Q: The target is a HicB family antitoxin from a type II toxin-antitoxin system of Planctomycetia: MTDLPTTSKKDQPAFGCVVYVSRTESGRAQGRVANLDGVETEGASERDVLSTIVREVRARIAEHMEREEEVPWLDPPAEKGPGEVKRFLPLHL

The starting binder is a nanobody: QLQLVESGGGLVQAGGSMRLSCAASRNLEFFYAGWHRQAPGKQRELVAKILDDSIDYADSVKGRFTISRDNTKNTVYLQMNSLKVEDTAVYYCAAKFIGSFKTYWGQGTQVTVSS

Here is the predicted structure of the unmutated complex.
């Protein structure tokens, strides 16, 4: 949780993303972020996919914050497709 | 926009039990949801939080309180057992959309534990 009830007192911002993971026809892992457009990747394993996604989401969040822009989170998140498994990923900047 | 309404508070003797409910105006599947409390003269503190299957409790309530939710009813619950006088506080439901900084708060419900 956040329970990031506030604030600027030493709390780092906490974010979360929803990732749908699945397998390609060739058996590789793939993932896409459901609550932020345009973040998706493919890799040898789910661990690799999630590691890449975490890095990319952090970068997008930091870029928006540097520009003093709100991150365009999707609400509701994109729907899960067949063969996908949902993962909740809490993030800190 | 999300609205949260707590219910279930009241008076209870020490050692007793009480269940709080938090009704949400929309589905909470993609929200961190939780309960906080504020005793007189103290800062508001986290009691319990839940996201999907991940649950955390404050040390002072572990083993006595249980958070749960029912997404089909848009409701979050706090079951409080073995209540102590120090659990007396206003209890607030809170929810935060997973990708957002904004936290939504209920109006609070008073829980008073008498010895």
């Amino acid at each position: 949780m956040t329970d990031l009830p506030t604030t600027s007192k030493k709390d780092q911002p906490a974010f979360g993303c929803v990732v749908y993971v699945s397998r390609t026809e060739s058996g590789r892992a793939q993932g896409r972020v459901a609550n932020l457009d345009g973040v998706e990747t493919e890799g040898a394993s789910e661990r690799d996919v999630l590691s890449t996604i975490v890095r990319e989401v952090r970068a997008r969040i930091a870029e928006h914050m540097e520009r003093e822009e709100e991150v365009p989170w999707l609400d509701p998140p994109a729907e899960k497709g067949p063969g996908e498994v949902k993962r909740f990923l809490p993030l800190h900047l | 926009q999300l609205q949260l309404v707590e219910s279930g508070g009241g008076l209870v003797q020490a050692g007793g039990s009480m269940r709080l409910s938090c009704a949400a105006s929309r589905n909470l599947e993609f929200f961190y949801a939780g309960w906080h409390r504020q005793a007189p003269g103290k800062q508001r503190e986290l009691v319990a939080k839940i996201l999907d299957d991940s649950i955390d409790y404050a040390d002072s309530v572990k083993g006595r309180f249980t958070i749960s939710r029912d997404n089909t009813k848009n409701t979050v619950y706090l079951q409080m057992n073995s209540l102590k006088v120090e659990d007396t506080a206003v209890y607030y439901c809170a929810a935060k959309f997973i990708g957002s900084f904004k936290t939504y708060w209920g109006q609070g419900t008073q829980v008073t534990v008498s010895s």

Where do they meet?

A: The nanobody sits against target strands carrying Ala14 to Val18, Lys86 and Phe88, and loops carrying Pro13 and Trp73 to Pro77. Numbering is sequential along each chain and follows no antibody scheme. All structures and binding effects here are predictions, not measurements. Each trial mutates the best binder so far, called the parent.

Q: The first trial is Leu51Gly, in CDR2, where the leucine rests against target Phe88. What happens?

A: Computed binding goes down sharply, and the variant has no reliable placement on the target. Glycine probably leaves the Phe88 ring without a hydrophobic partner on that side.

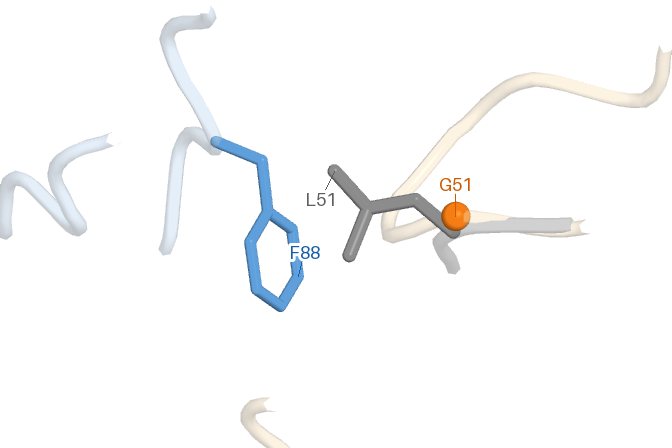
Leu51Gly is overlaid on the parent's pose, with the old side chain in gray, the new residue in orange and target Phe88 in blue. Here and below, any dashes link polar atoms that lie close in one sampled model; some don't hold up in repeat predictions, and the text doesn't count them.

Q: What about Ile55Thr with Ile98Phe? Ile55, in CDR2, makes no lasting contact. Ile98, in CDR3, touches target Gly16, Val18 and Phe88, and shares a backbone hydrogen bond with Gly16.

A: The pair comes out far ahead in the prediction and becomes the parent. Phe98 keeps that packing and also reaches target Cys17, Leu89 and Pro90, while its backbone bonds to target Asn35. Binder Gly99 takes over the Gly16 bond, leaving target Trp73, and binder Asp52 gains a salt bridge to target Lys86. The larger ring plausibly fills the site better, though neither mutation is tested alone.

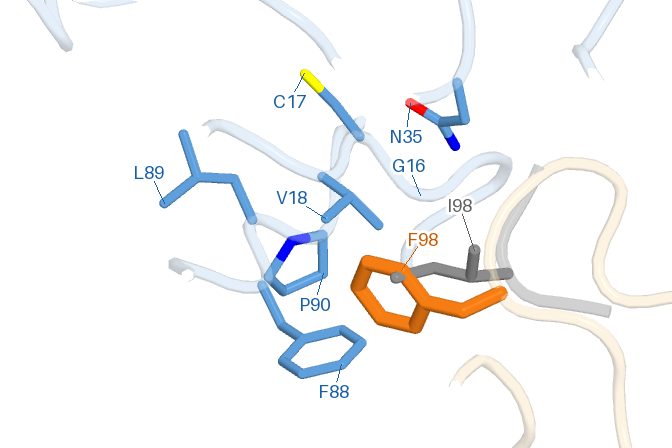
Ile98Phe is shown among target Gly16 to Val18, Asn35 and Phe88 to Pro90.

Q: Binder Glu29, in CDR1, forms a salt bridge with target Lys86. How does Glu29Gln fare?

A: It is predicted to be very damaging, with no dependable binding arrangement. Glutamine is similar in size but neutral, so the negative charge is probably what matters.

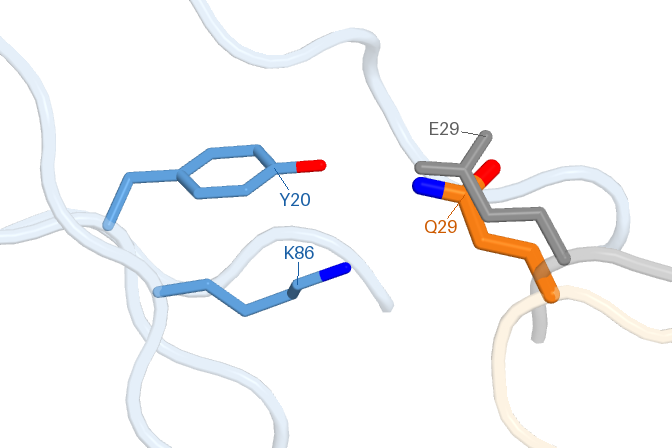
Glu29Gln appears near target Tyr20 and Lys86.

Q: And Phe101Gly? That CDR3 ring lies along target Pro13, Ala14, Phe15 and Gly16.

A: The modelled interaction gets much weaker. Gly101 holds no contact, the nanobody shifts, and the backbone bonds from binder Phe98 to target Asn35 and binder Gly99 to target Gly16 disappear. The ring seems to brace the loop.

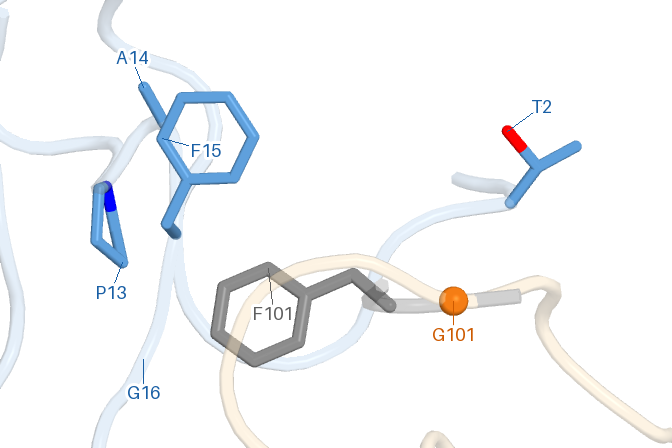
Phe101Gly is drawn beside target Pro13 to Gly16.

Q: Next, Asp52Phe comes with Gly99Pro. Asp52, in CDR2, pairs with target Lys86 and touches Phe88, while Gly99 bonds to the backbone of target Gly16. What follows?

A: This variant falls far behind in the prediction and finds no convincing pose. Phenylalanine cannot form a salt bridge, and proline restricts the backbone and has no amide hydrogen to donate. Either could be responsible.

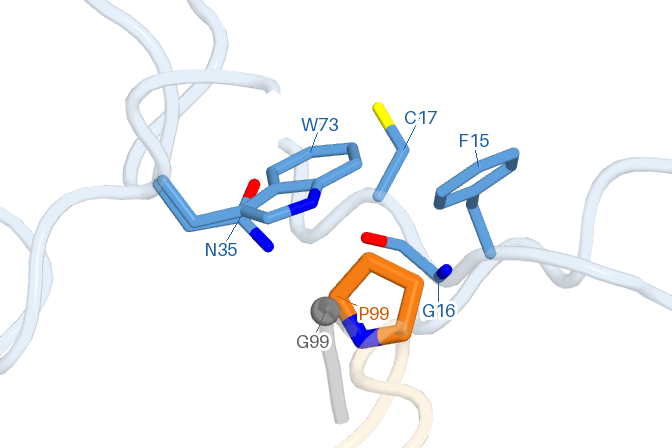
Gly99Pro is overlaid on the parent's pose near target Phe15 to Cys17, Asn35 and Trp73.

Q: What does Asp52Gly do alone, at that same contact with target Lys86 and Phe88?

A: It is predicted to diminish binding greatly, leaving the pose uncertain. This suggests that the aspartate matters in its own right, probably through both charge and packing.

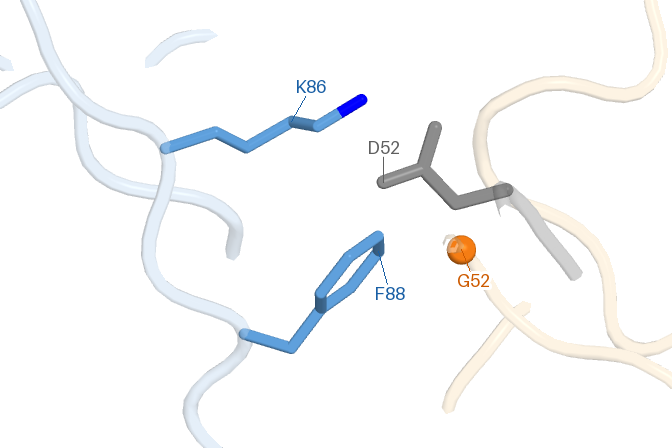
Asp52Gly is shown with target Lys86 and Phe88.

Q: Binder Phe30, in CDR1, nestles against target Val18, Pro77, Lys86 and Phe88. What about Phe30Val?

A: Computed binding drops steeply, and no clear pose emerges. Valine is hydrophobic too, but probably cannot stand in for a broad, flat ring.

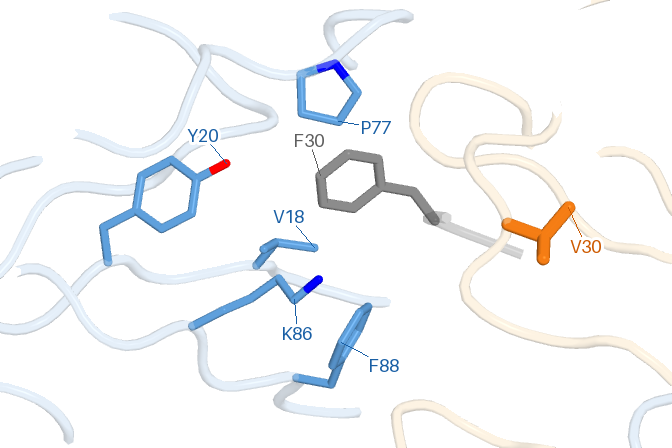
Phe30Val is overlaid on the parent's pose among target Val18, Tyr20, Pro77, Lys86 and Phe88.

Q: How about Lys49Met with Phe101Ile? Lys49, in CDR2, has no regular partner, and Phe101 covers target Pro13 to Gly16.

A: Together they are predicted to be damaging. The binder shifts, Met49 meets target Leu4 and Pro5, and Ile101 touches only target Ala14. The lost ring may cost more than methionine adds, but their effects cannot be separated.

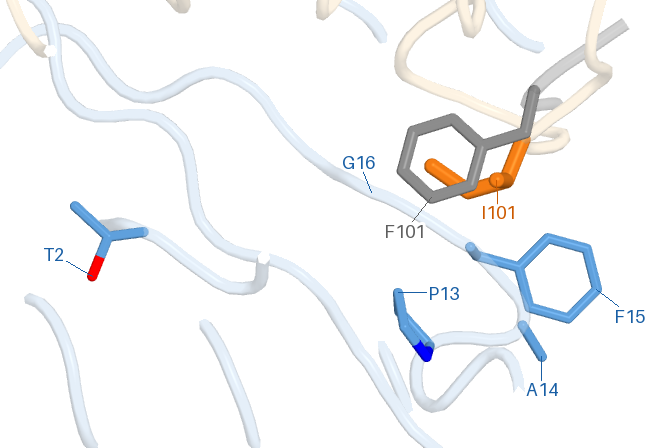
Phe101Ile appears alongside target Pro13 to Gly16.

Q: What happens with Gly99Met, at the backbone bond to target Gly16?

A: The modelled interaction weakens greatly, with no trustworthy placement. There may be no room for a side chain, or the loop may need a backbone shape that glycine adopts most easily.

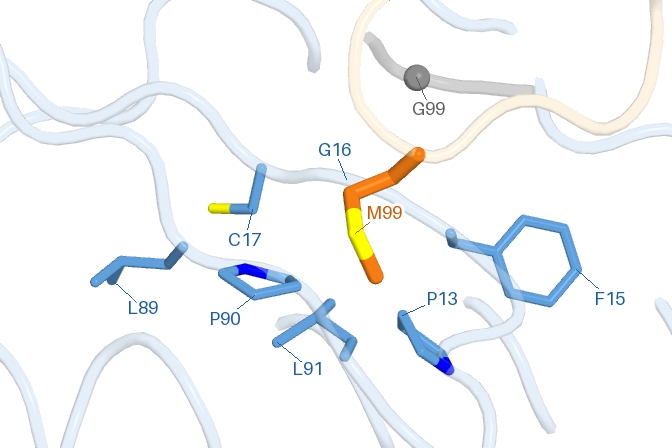
Gly99Met is overlaid on the parent's pose near target Phe15 to Cys17 and Leu89 to Leu91.

Q: Phe98Tyr adds a hydroxyl to the ring that contacts target Gly16 to Val18 and Phe88 to Pro90. What is the effect?

A: It comes out far behind in the prediction. Tyr98 gains a hydrogen bond to the backbone of target Leu89 but loses Pro90. Binder Phe30 trades target Phe88 for Ala34, and binder Lys49 reaches target Met1 and Thr2. Fitting a polar group into this snug spot may cost more than the new bond repays.

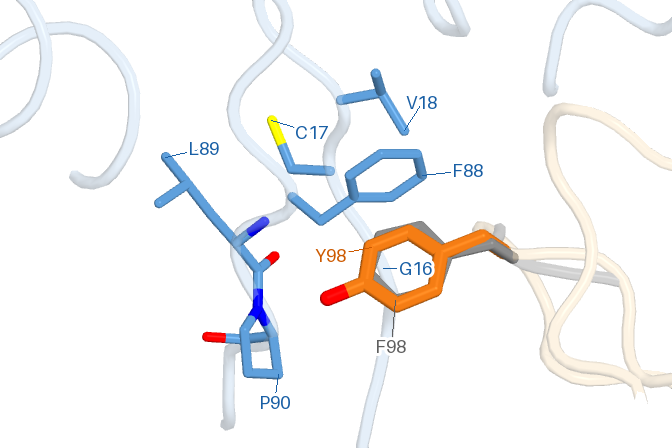
Phe98Tyr is drawn among target Gly16 to Val18 and Phe88 to Pro90.

Q: And Gly34Leu, at a CDR1 position with no persistent target contact?

A: It is predicted to boost binding and is carried into the parent. Leu34 makes no lasting contact either, so the contacts do not explain the gain. It might steady the nanobody's own structure.

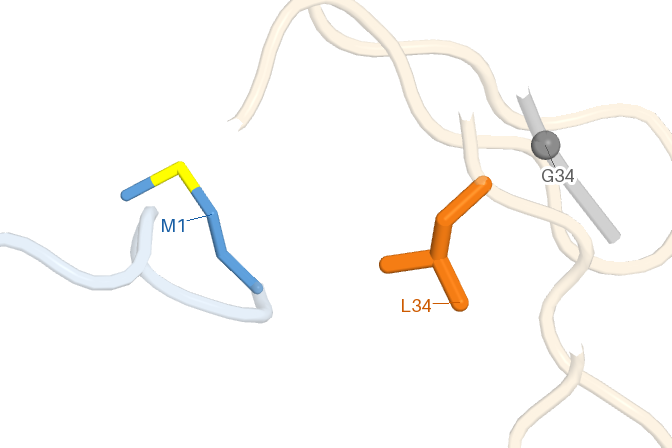
Gly34Leu is shown with target Met1.

Q: In this parent, Phe101 still lies along target Pro13 to Gly16. How does Phe101Gly do here?

A: Computed binding goes down, plainly though less steeply than before. Gly101 again has no partner, and the pose moves. Binder Phe98 switches its backbone bond from target Asn35 to Gly16, and binder Phe30 loses target Lys86. The ring still appears to help position the binder.

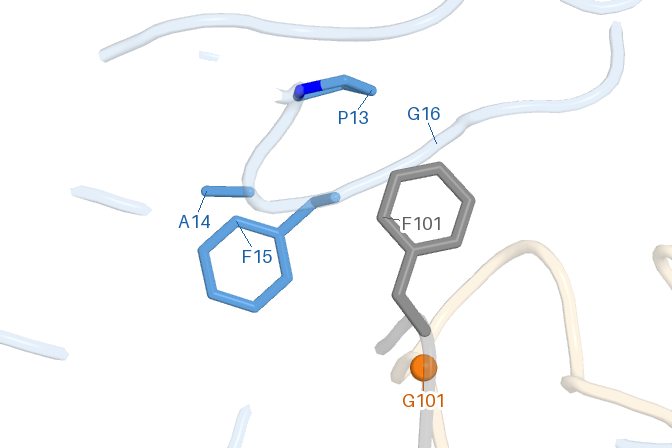
Phe101Gly appears next to target Pro13 to Gly16.

Q: What about Phe98Pro? The phenylalanine packs between the target's Gly16 and Phe88 stretches, and its backbone bonds to target Asn35.

A: Proline is predicted to be severely damaging, and no reliable pose remains. It removes the aromatic surface and probably distorts the loop's backbone too.

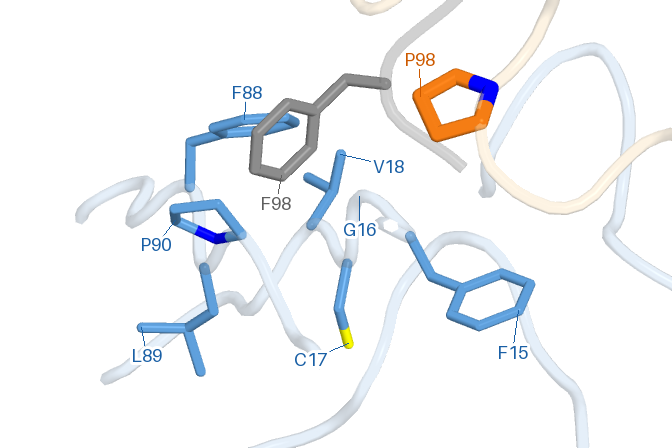
Phe98Pro is shown among target Phe15 to Val18 and Phe88 to Pro90.

Q: And Phe101Pro, replacing the ring over target Pro13 to Gly16?

A: The modelled interaction gets far weaker. Pro101 holds no contact and the nanobody moves. Binder Phe97 slides from target Asp75 to Pro77, binder Phe98 loses target Val18, and binder Gly99 loses its bond to target Gly16. This again fits a bracing role for the ring.

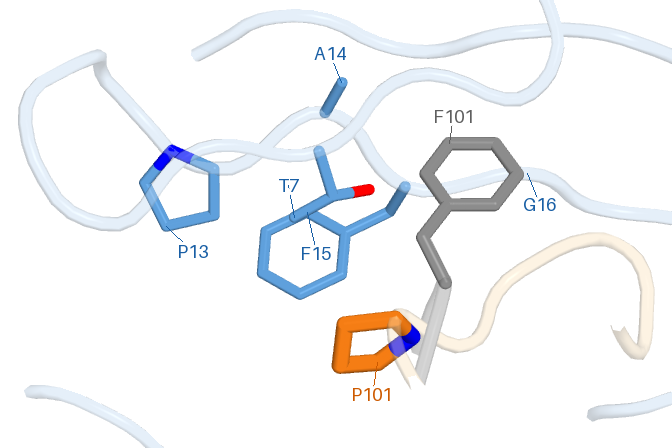
Phe101Pro is drawn with target Thr7 and Pro13 to Gly16.

Q: Binder Arg26, in CDR1, makes a salt bridge with target Asp75. What does Arg26Tyr do?

A: It is predicted to diminish binding sharply. Tyrosine only grazes Asp75, and the missing positive charge is the likely cause.

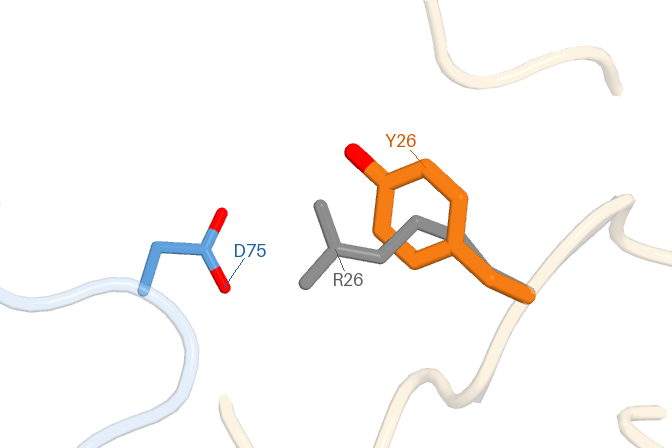
Arg26Tyr appears beside target Asp75.

Q: Binder Phe97, in CDR3, leans on target Trp73 and Asp75. How does Phe97Asn fare?

A: It is predicted to be advantageous and joins the parent. Asn97 merely brushes Asp75. Binder Phe98 now bonds to the backbone of target Gly16 instead of to Asn35, while binder Phe101 loses touch with Gly16. A smaller, polar residue may let the loop settle against the target strand.

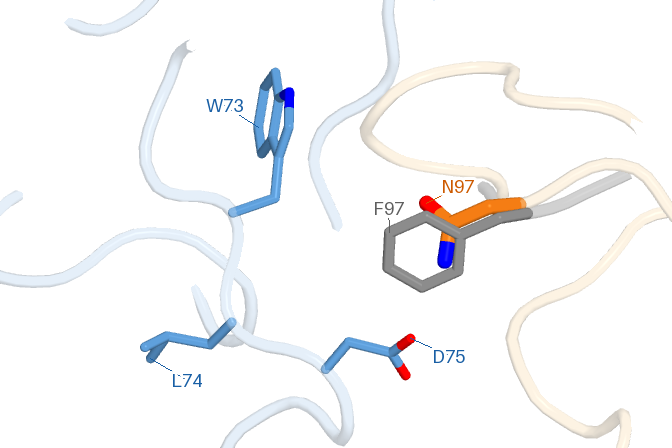
Phe97Asn is shown near target Trp73, Leu74 and Asp75.

Q: What about Phe98Leu with Ser100Pro? Phe98 contacts target Gly16 to Val18 and Phe88 to Pro90, while Ser100 only skims target Ala14 and Trp73.

A: Computed binding goes far down. Leu98 reaches just target Gly16 and Phe88, and Pro100 rests on target Trp73. The pose changes, and binder Asp52 loses its salt bridge to target Lys86. Reduced packing, a stiffer loop or both could explain it.

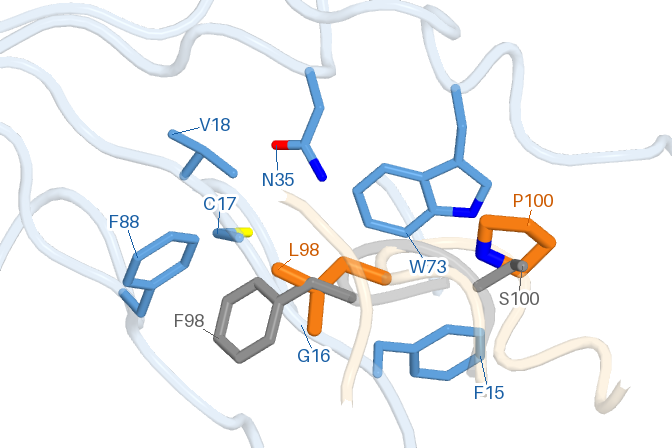
Phe98Leu and Ser100Pro are drawn with target Phe15 to Val18, Asn35, Trp73 and Phe88.

Q: And Phe30Met, where the ring meets target Val18, Pro77, Lys86 and Phe88?

A: The prediction puts it far behind. Methionine touches the same residues, although the binder shifts, so the contacts alone do not explain the loss. As with valine, the missing flat, rigid ring may be the reason.

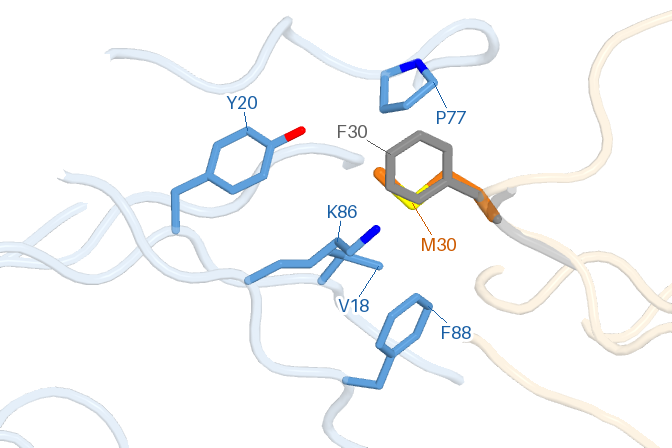
Phe30Met appears among target Val18, Tyr20, Pro77, Lys86 and Phe88.

Q: Binder Asp56, in CDR2, has no stable contact with the target. What does Asp56Asn change?

A: It is predicted to be tolerated, with about the same result as the parent, which stays. Asn56 finds no partner either, so this charge seems to matter little.

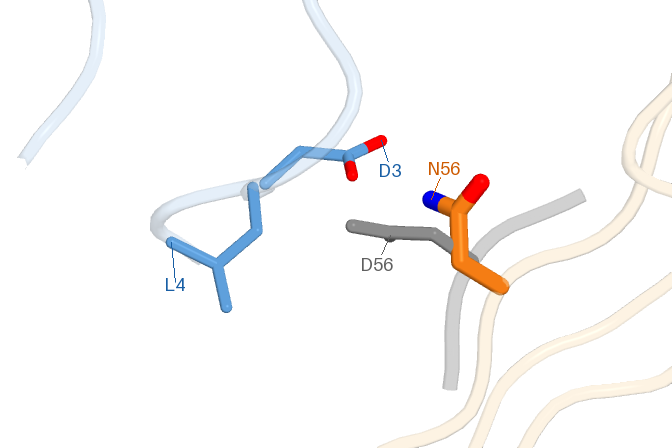
Asp56Asn is shown near target Asp3 and Leu4.

Q: Which design ranks highest overall?

A: The one carrying Gly34Leu, Ile55Thr, Phe97Asn and Ile98Phe, which has a confidently modelled interface and far better predicted binding than the start: QLQLVESGGGLVQAGGSMRLSCAASRNLEFFYALWHRQAPGKQRELVAKILDDSTDYADSVKGRFTISRDNTKNTVYLQMNSLKVEDTAVYYCAAKNFGSFKTYWGQGTQVTVSS

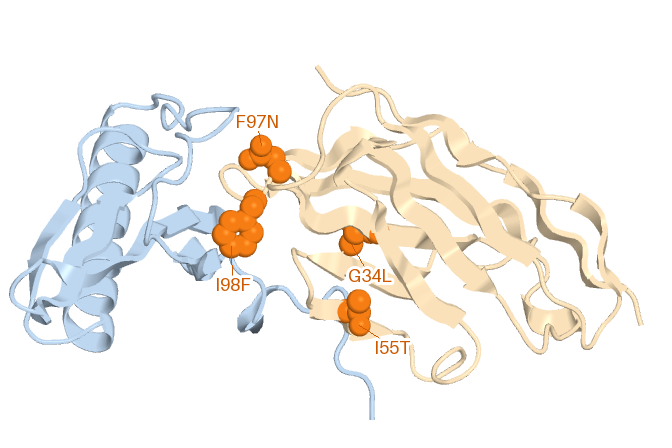
The whole final complex shows the target in pale blue and the binder in pale orange, with side chains that differ from the start as orange spheres.

Q: What does this target want from a binder?

A: The predictions favor a hydrophobic core built on phenylalanine: binder Phe98 between the target's Gly16 and Phe88 strands, binder Phe30 against target Val18, Pro77 and Phe88, and binder Phe101 along target Pro13 to Phe15. Binder Leu51 adds cover for target Phe88, and glycine suits position 99, where the backbone joins that of Phe98 in bonding to target Gly16.

Around this core they favor complementary charges, with binder Arg26 facing target Asp75, and binder Glu29 and Asp52 facing target Lys86. They also prefer leucine at binder position 34 and asparagine at 97, despite little or no direct contact. Thr55 is carried along without separate evidence.

The changes to avoid, by these predictions, are neutralizing the salt bridges, stripping the side chain from 51, swapping the core rings for nonaromatic residues, adding a hydroxyl at 98 or bulk at 99, and putting proline in the stretch from 98 to 101, although at 99 and 100 it appears only alongside another mutation.